Researcher: A lone tyrosine sits among leucines and glutamates at the binding site of our target, a DUF3168 domain-containing protein. The binder is a 65-residue miniprotein.

The target sequence is MLTELLELVADTAEKNCSLGTEISLEELPADGGIYAELGEGFTESVSYNKQEVKTIPVLFLCRHADQKRCLEQLCEIAGYLQGLKKYPQGKTFSWLDTTVAKEPSKIGRDEDGVYHYSCILNCKIYC

The starting binder is SREEREHRIRTLRRTLRFIARLMRQIRARSRDGGDDDDDDERQYRFLARVYQKFRRQLRRAIAQQ

How do they meet?

Modeller: Every structure and binding outcome here is computed, not measured. Two binder helices lie against the target's strands and loops. The first runs from the loop around target A30 to the stretch from I107 to D112. The second crosses target L59, E37 and that tyrosine, Y35.

Researcher: Binder L47, in the second helix, rests against target L59. Does the L47D variant improve binding?

Modeller: No, a large predicted regression, with no reliable docking position. Aspartate probably fails because it puts a charge against a hydrophobic side chain.

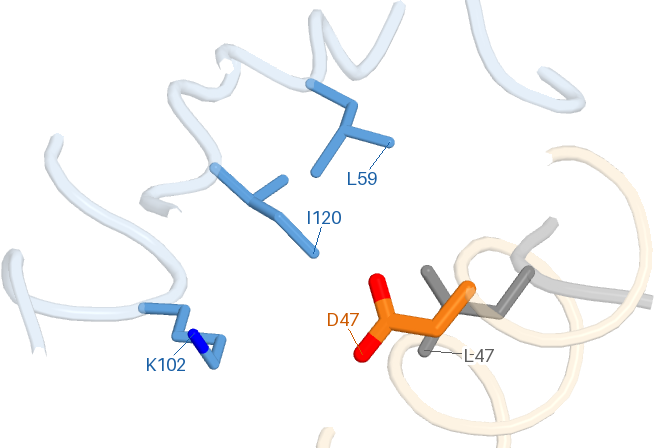
Binder change L47D near target L59, K102 and I120, with the old side chain gray, the new one orange and target residues blue. Dashes in these pictures mark polar contacts in a single prediction; the text follows the consensus of the predictions, so the two can differ.

Researcher: On the same helix, K53 hydrogen-bonds to target Y35 and forms a salt bridge with E37. How does K53H look?

Modeller: Poor; predicted binding deteriorates sharply, and the binder's placement becomes uncertain. Histidine is shorter and mostly uncharged, so it likely cannot replace lysine between those partners.

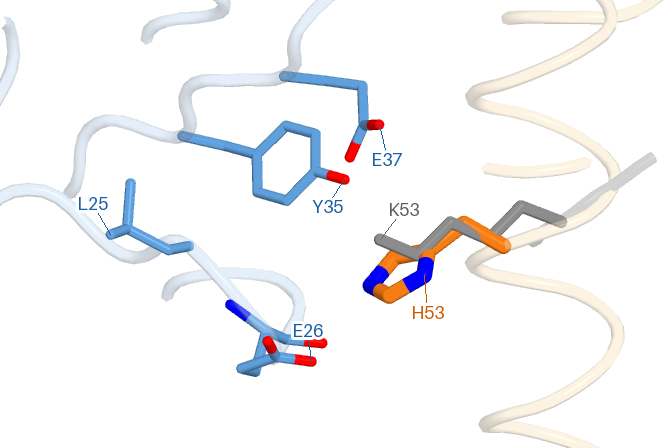
Binder change K53H beside target Y35 and E37.

Researcher: F18, in the first helix, lies along target I107 through D110 and against H116. True or false: F18R would outperform the baseline, our best design so far.

Modeller: False, it is expected to underperform badly, and no convincing complex emerges. That patch seems to suit a flat, nonpolar ring better than a flexible, charged chain.

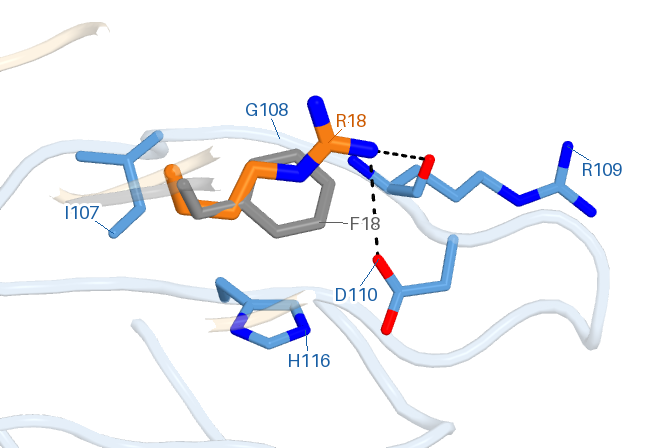
Binder change F18R beside target I107 through D110 and H116.

Researcher: Back to K53 and its polar bonds with target Y35 and E37. Is K53L an improvement?

Modeller: No, the prediction is far worse. Leucine touches both residues but can make neither bond, which probably explains the loss. The binder also shifts: its F46 picks up target K102, I107 and S118, while its R14, R21 and R42 lose contacts.

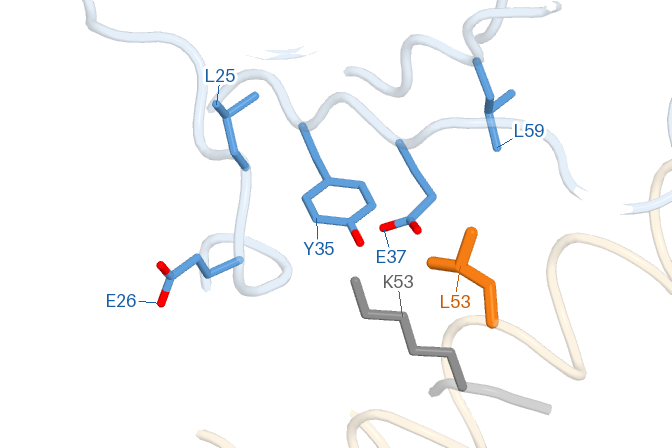
Binder change K53L near target Y35, E37 and L59.

Researcher: R8, in the first helix, only grazes target E27. How does R8N look?

Modeller: Poor; computed binding falls steeply, leaving no dependable arrangement. So slight a contact does not explain that. Losing a positive charge near an acidic loop may matter, as may asparagine's weaker preference for helices.

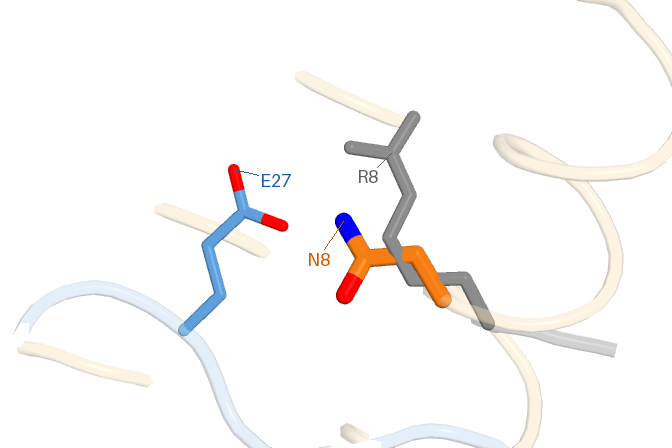
Binder change R8N near target E27.

Researcher: One turn along, T11 touches target R63. True or false: T11V would beat the baseline.

Modeller: True, it is predicted to bind better, and it becomes the baseline. Valine keeps R63 and adds target L28. Replacing a hydroxyl with a methyl plausibly suits that leucine without adding bulk. Elsewhere, binder R10 gains a salt bridge to target D112, and binder R49 loses one to target E40.

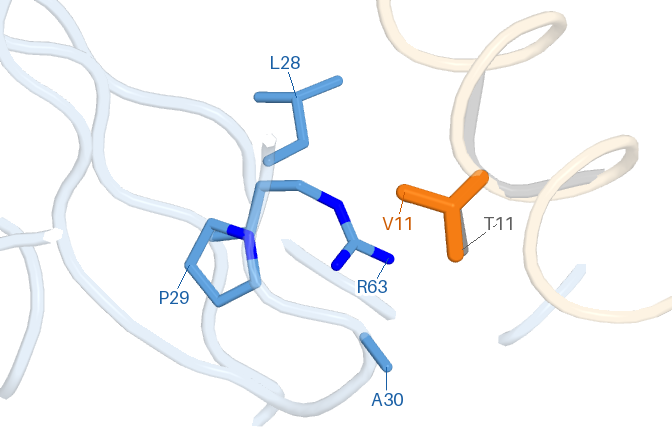
Binder change T11V among target L28, P29, A30 and R63.

Researcher: With V11 in place, K53 still bonds to target Y35 and E37. Does K53A improve binding?

Modeller: No, a severe predicted regression, without a trustworthy binding mode. Histidine, leucine and alanine differ widely in size, so the likely common fault is losing lysine's long reach and positive tip.

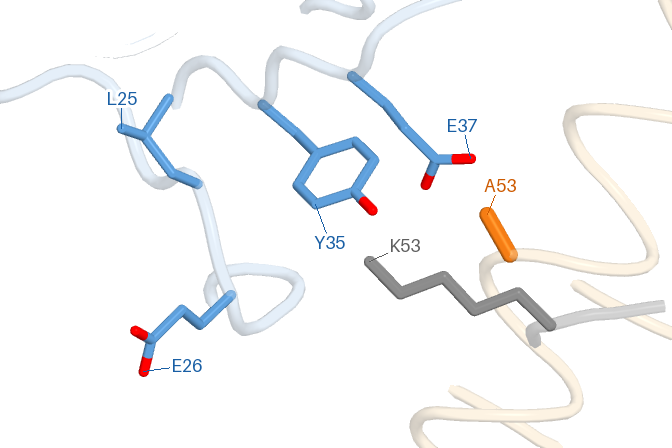
Binder change K53A beside target Y35 and E37.

Researcher: H7, early in the first helix, sits against target A30 and hydrogen-bonds to its backbone. How does H7W look?

Modeller: Poor; modelled binding is much worse. Tryptophan loses A30 and merely brushes target D31. Its double ring may be too bulky to settle against this loop.

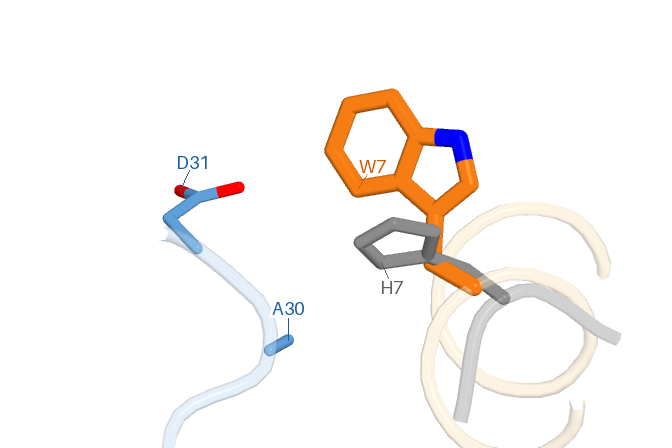
Binder change H7W near target A30 and D31.

Researcher: L22, in the first helix, contacts target I107. True or false: L22M would come out ahead.

Modeller: False, the two are predicted to tie, so leucine stays. Methionine keeps I107 and reaches target K102 and S118, while binder R10 loses its salt bridge. Touching more of the target need not bring a gain.

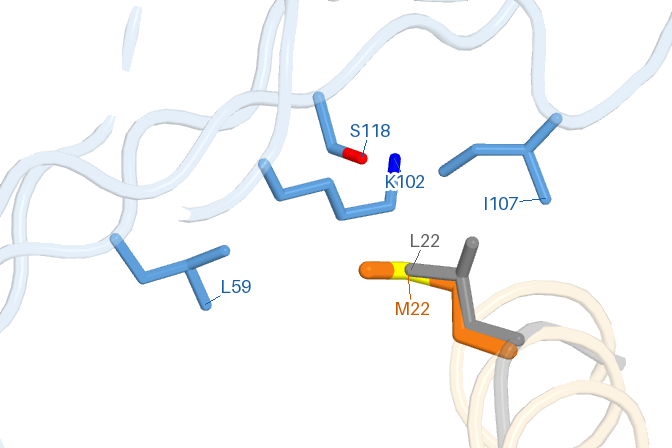
Binder change L22M near target K102, I107 and S118.

Researcher: V50, in the second helix, sits against target E37 and L59. Does V50I represent an improvement?

Modeller: No, a predicted regression. Isoleucine touches the same residues, and the bridge from binder R10 to target D112 drops out. The contacts give no clear cause, but the extra carbon may crowd a snug fit.

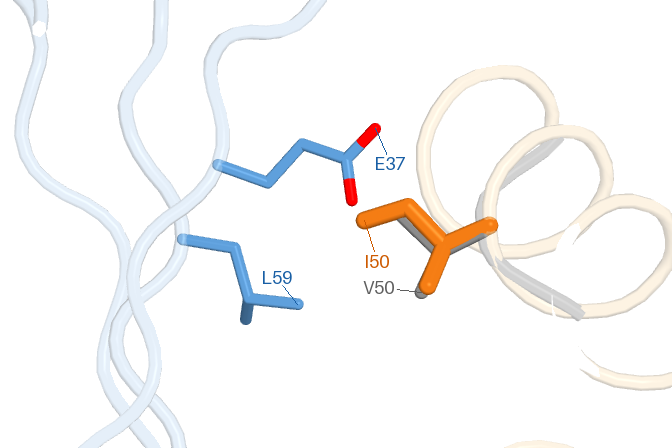
Binder change V50I against target E37 and L59.

Researcher: Binder L47 still leans on target L59. How does L47D look in the baseline carrying V11?

Modeller: Poor again; predicted binding collapses, and the docking is unresolved. Valine on the other helix apparently cannot offset the cost of stripping water from a carboxylate here.

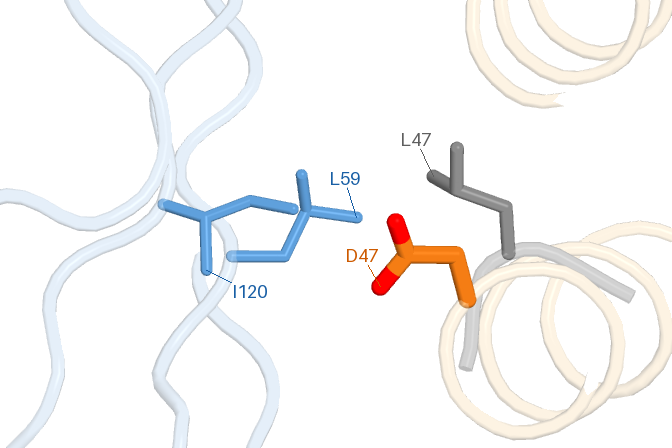
Binder change L47D, laid onto the earlier design's pose, near target L59 and I120.

Researcher: Next door, F46 covers target E37 through G39 and P57 through L59. True or false: F46L would outperform the baseline.

Modeller: True, the prediction is better, so F46L joins T11V in the baseline. Leucine covers the same residues, and its smaller size may let the helix seat more comfortably. In keeping with that, binder D39 gains a hydrogen bond to target N122, and binder R42 reaches target T55 and P57. On the first helix, R10 loses its salt bridge and R21 its side-on contact with target I107.

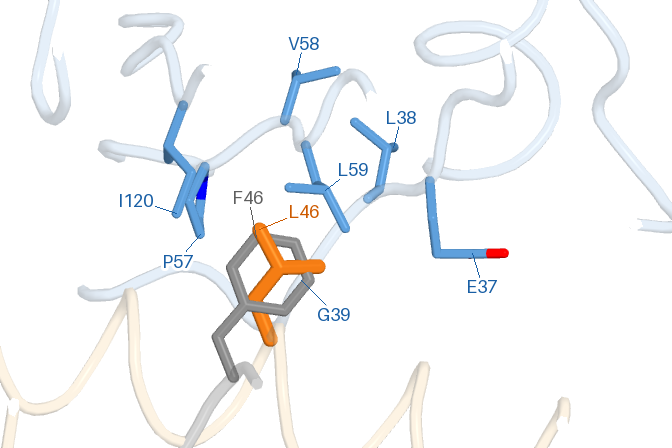
Binder change F46L over target E37 through G39 and P57 through L59.

Researcher: In this baseline, F18 still lies on target I107 through D110 and H116. Is F18R an improvement here?

Modeller: No, again a large predicted regression. This time arginine finds a place, touching target I107, G108 and H116, hydrogen-bonding to the R109 backbone and pairing with D110. But binder R14 and R17 lose contacts with target E111. The new polar bonds apparently do not repay the loss of the ring.

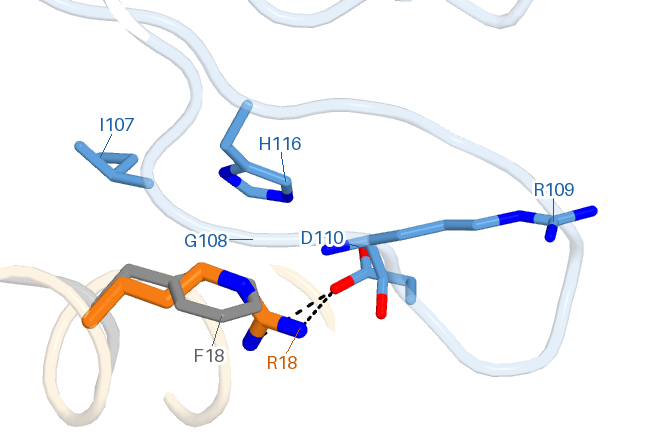
Binder change F18R alongside target I107 through D110 and H116.

Researcher: R60, late in the second helix, has no lasting contact with the target. How does R60E look?

Modeller: Unremarkable, with predicted binding unchanged, so arginine stays. Glutamate also remains clear of the target, which probably explains why reversing the charge is tolerated. Binder R45 does lose a salt bridge to target E40.

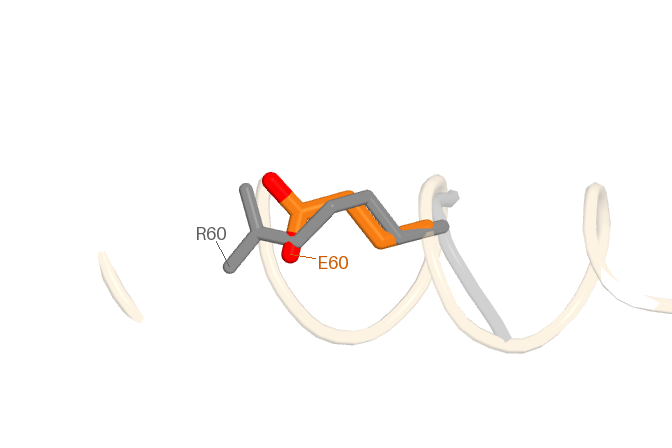
Binder change R60E, with no target residue close enough to be drawn.

Researcher: Return to V50, against target E37 and L59. True or false: V50F would do better than the baseline.

Modeller: False, it is expected to do far worse, and the binder finds no credible placement. Isoleucine hurts and the larger phenylalanine hurts more, which suggests little spare room between helix and sheet.

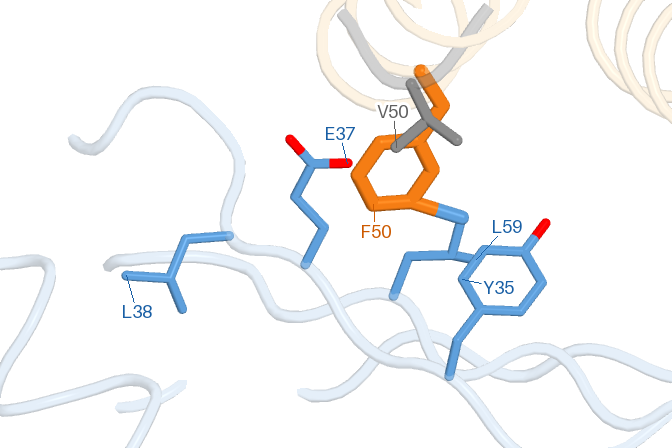
Binder change V50F near target Y35, E37, L38 and L59.

Researcher: L22 still touches target I107. Does the L22V variant improve binding?

Modeller: No; predicted binding is neither better nor worse, and leucine is retained. Valine keeps I107. Binder F54 gains target L61, while binder R14 loses a close contact with target E111. With methionine also tolerated, position 22 seems to accept nonpolar side chains of several sizes.

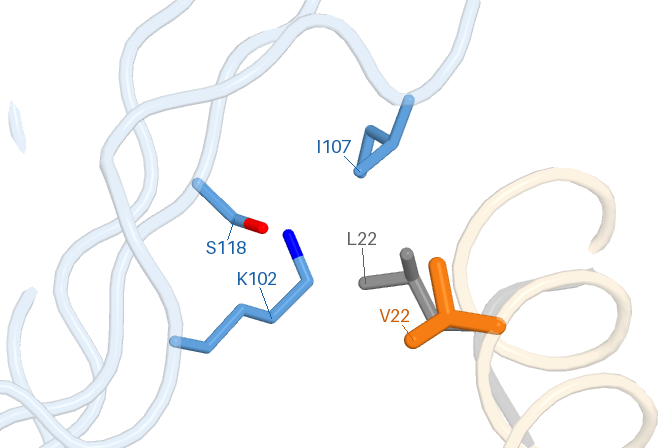
Binder change L22V near target K102, I107 and S118.

Researcher: In the present baseline, H7 only skims target A30 and D31. How does H7L look?

Modeller: Unremarkable; computed binding holds level, so histidine remains. Leucine and binder V11 both settle against A30, binder R10 regains target D112, and binder Q57 loses target E27. Histidine's polar groups seem dispensable here, making bulk the likelier problem with tryptophan.

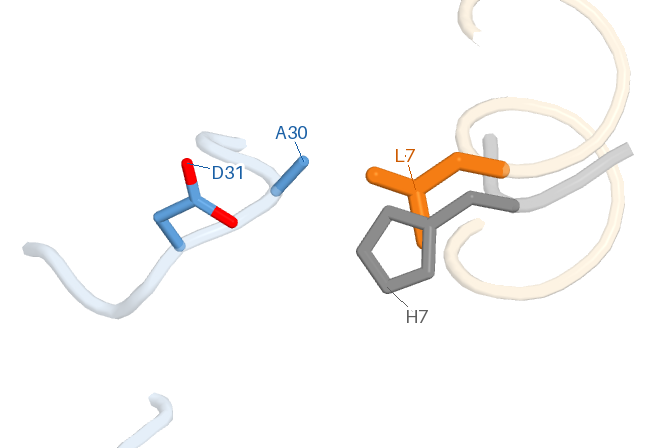
Binder change H7L near target A30 and D31.

Researcher: R21, in the first helix, hydrogen-bonds to the backbone of target I107. True or false: R21M would outperform the baseline.

Modeller: False, the prediction is a tie, and arginine is kept. Methionine cannot make that bond and hardly reaches I107. The bond presumably adds little, perhaps because water can satisfy the backbone just as well.

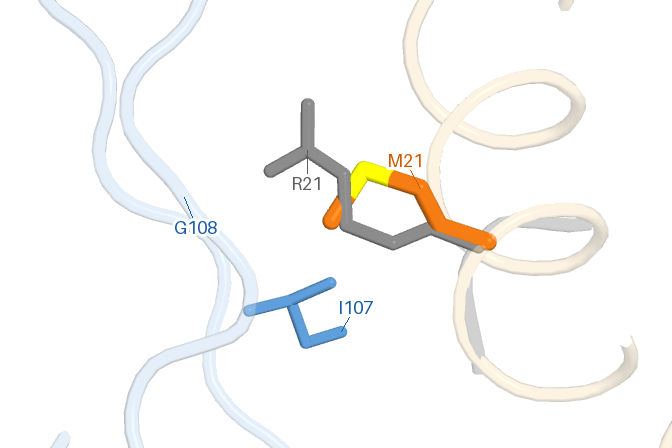
Binder change R21M near target I107 and G108.

Researcher: Which design comes out best overall?

Modeller: T11V/F46L, which is predicted to bind far better than the starting design, with a confidently modelled interface.

Its sequence is SREEREHRIRVLRRTLRFIARLMRQIRARSRDGGDDDDDDERQYRLLARVYQKFRRQLRRAIAQQ

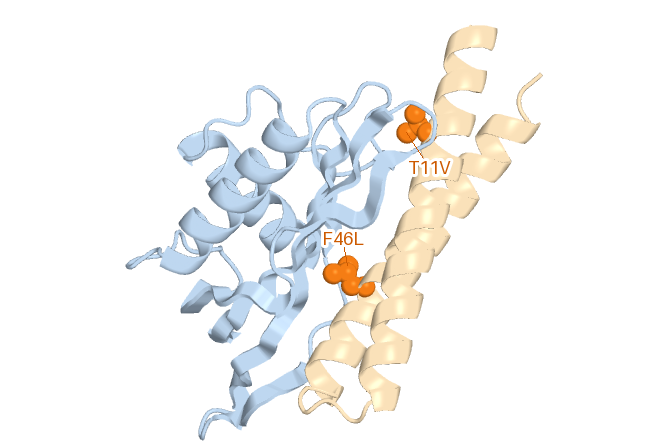
The whole final complex, with the target pale blue, the binder pale orange and the changed side chains, V11 and L46, as orange spheres.

Researcher: What does this target want from a binder?

Modeller: The predictions favor closely fitted nonpolar side chains, bordered by positive charges. On the binder's second helix, that means leucine at 46 over the strands around target G39 and P57, with leucine at 47 and a small valine at 50 against target L59. Lysine at 53 bonds to target Y35 and E37, and in the final model also to the backbone of L25 and E26.

On the first helix, they favor valine at 11 beside target L28 and phenylalanine at 18 along target I107 through D110. Arginine at 8 is worth keeping, and it pairs with target E27 in the final model. Binder R14 and R17 meet the acidic loop at target E111 and D112, though no variant tests them directly.

The predictions argue against aspartate at binder position 47, arginine at 18, side chains larger than valine at 50, tryptophan at 7, and giving up K53 or R8. Binder positions 21, 22 and 60 tolerate the changes tried, as position 7 tolerates leucine, but none of those brings a predicted gain.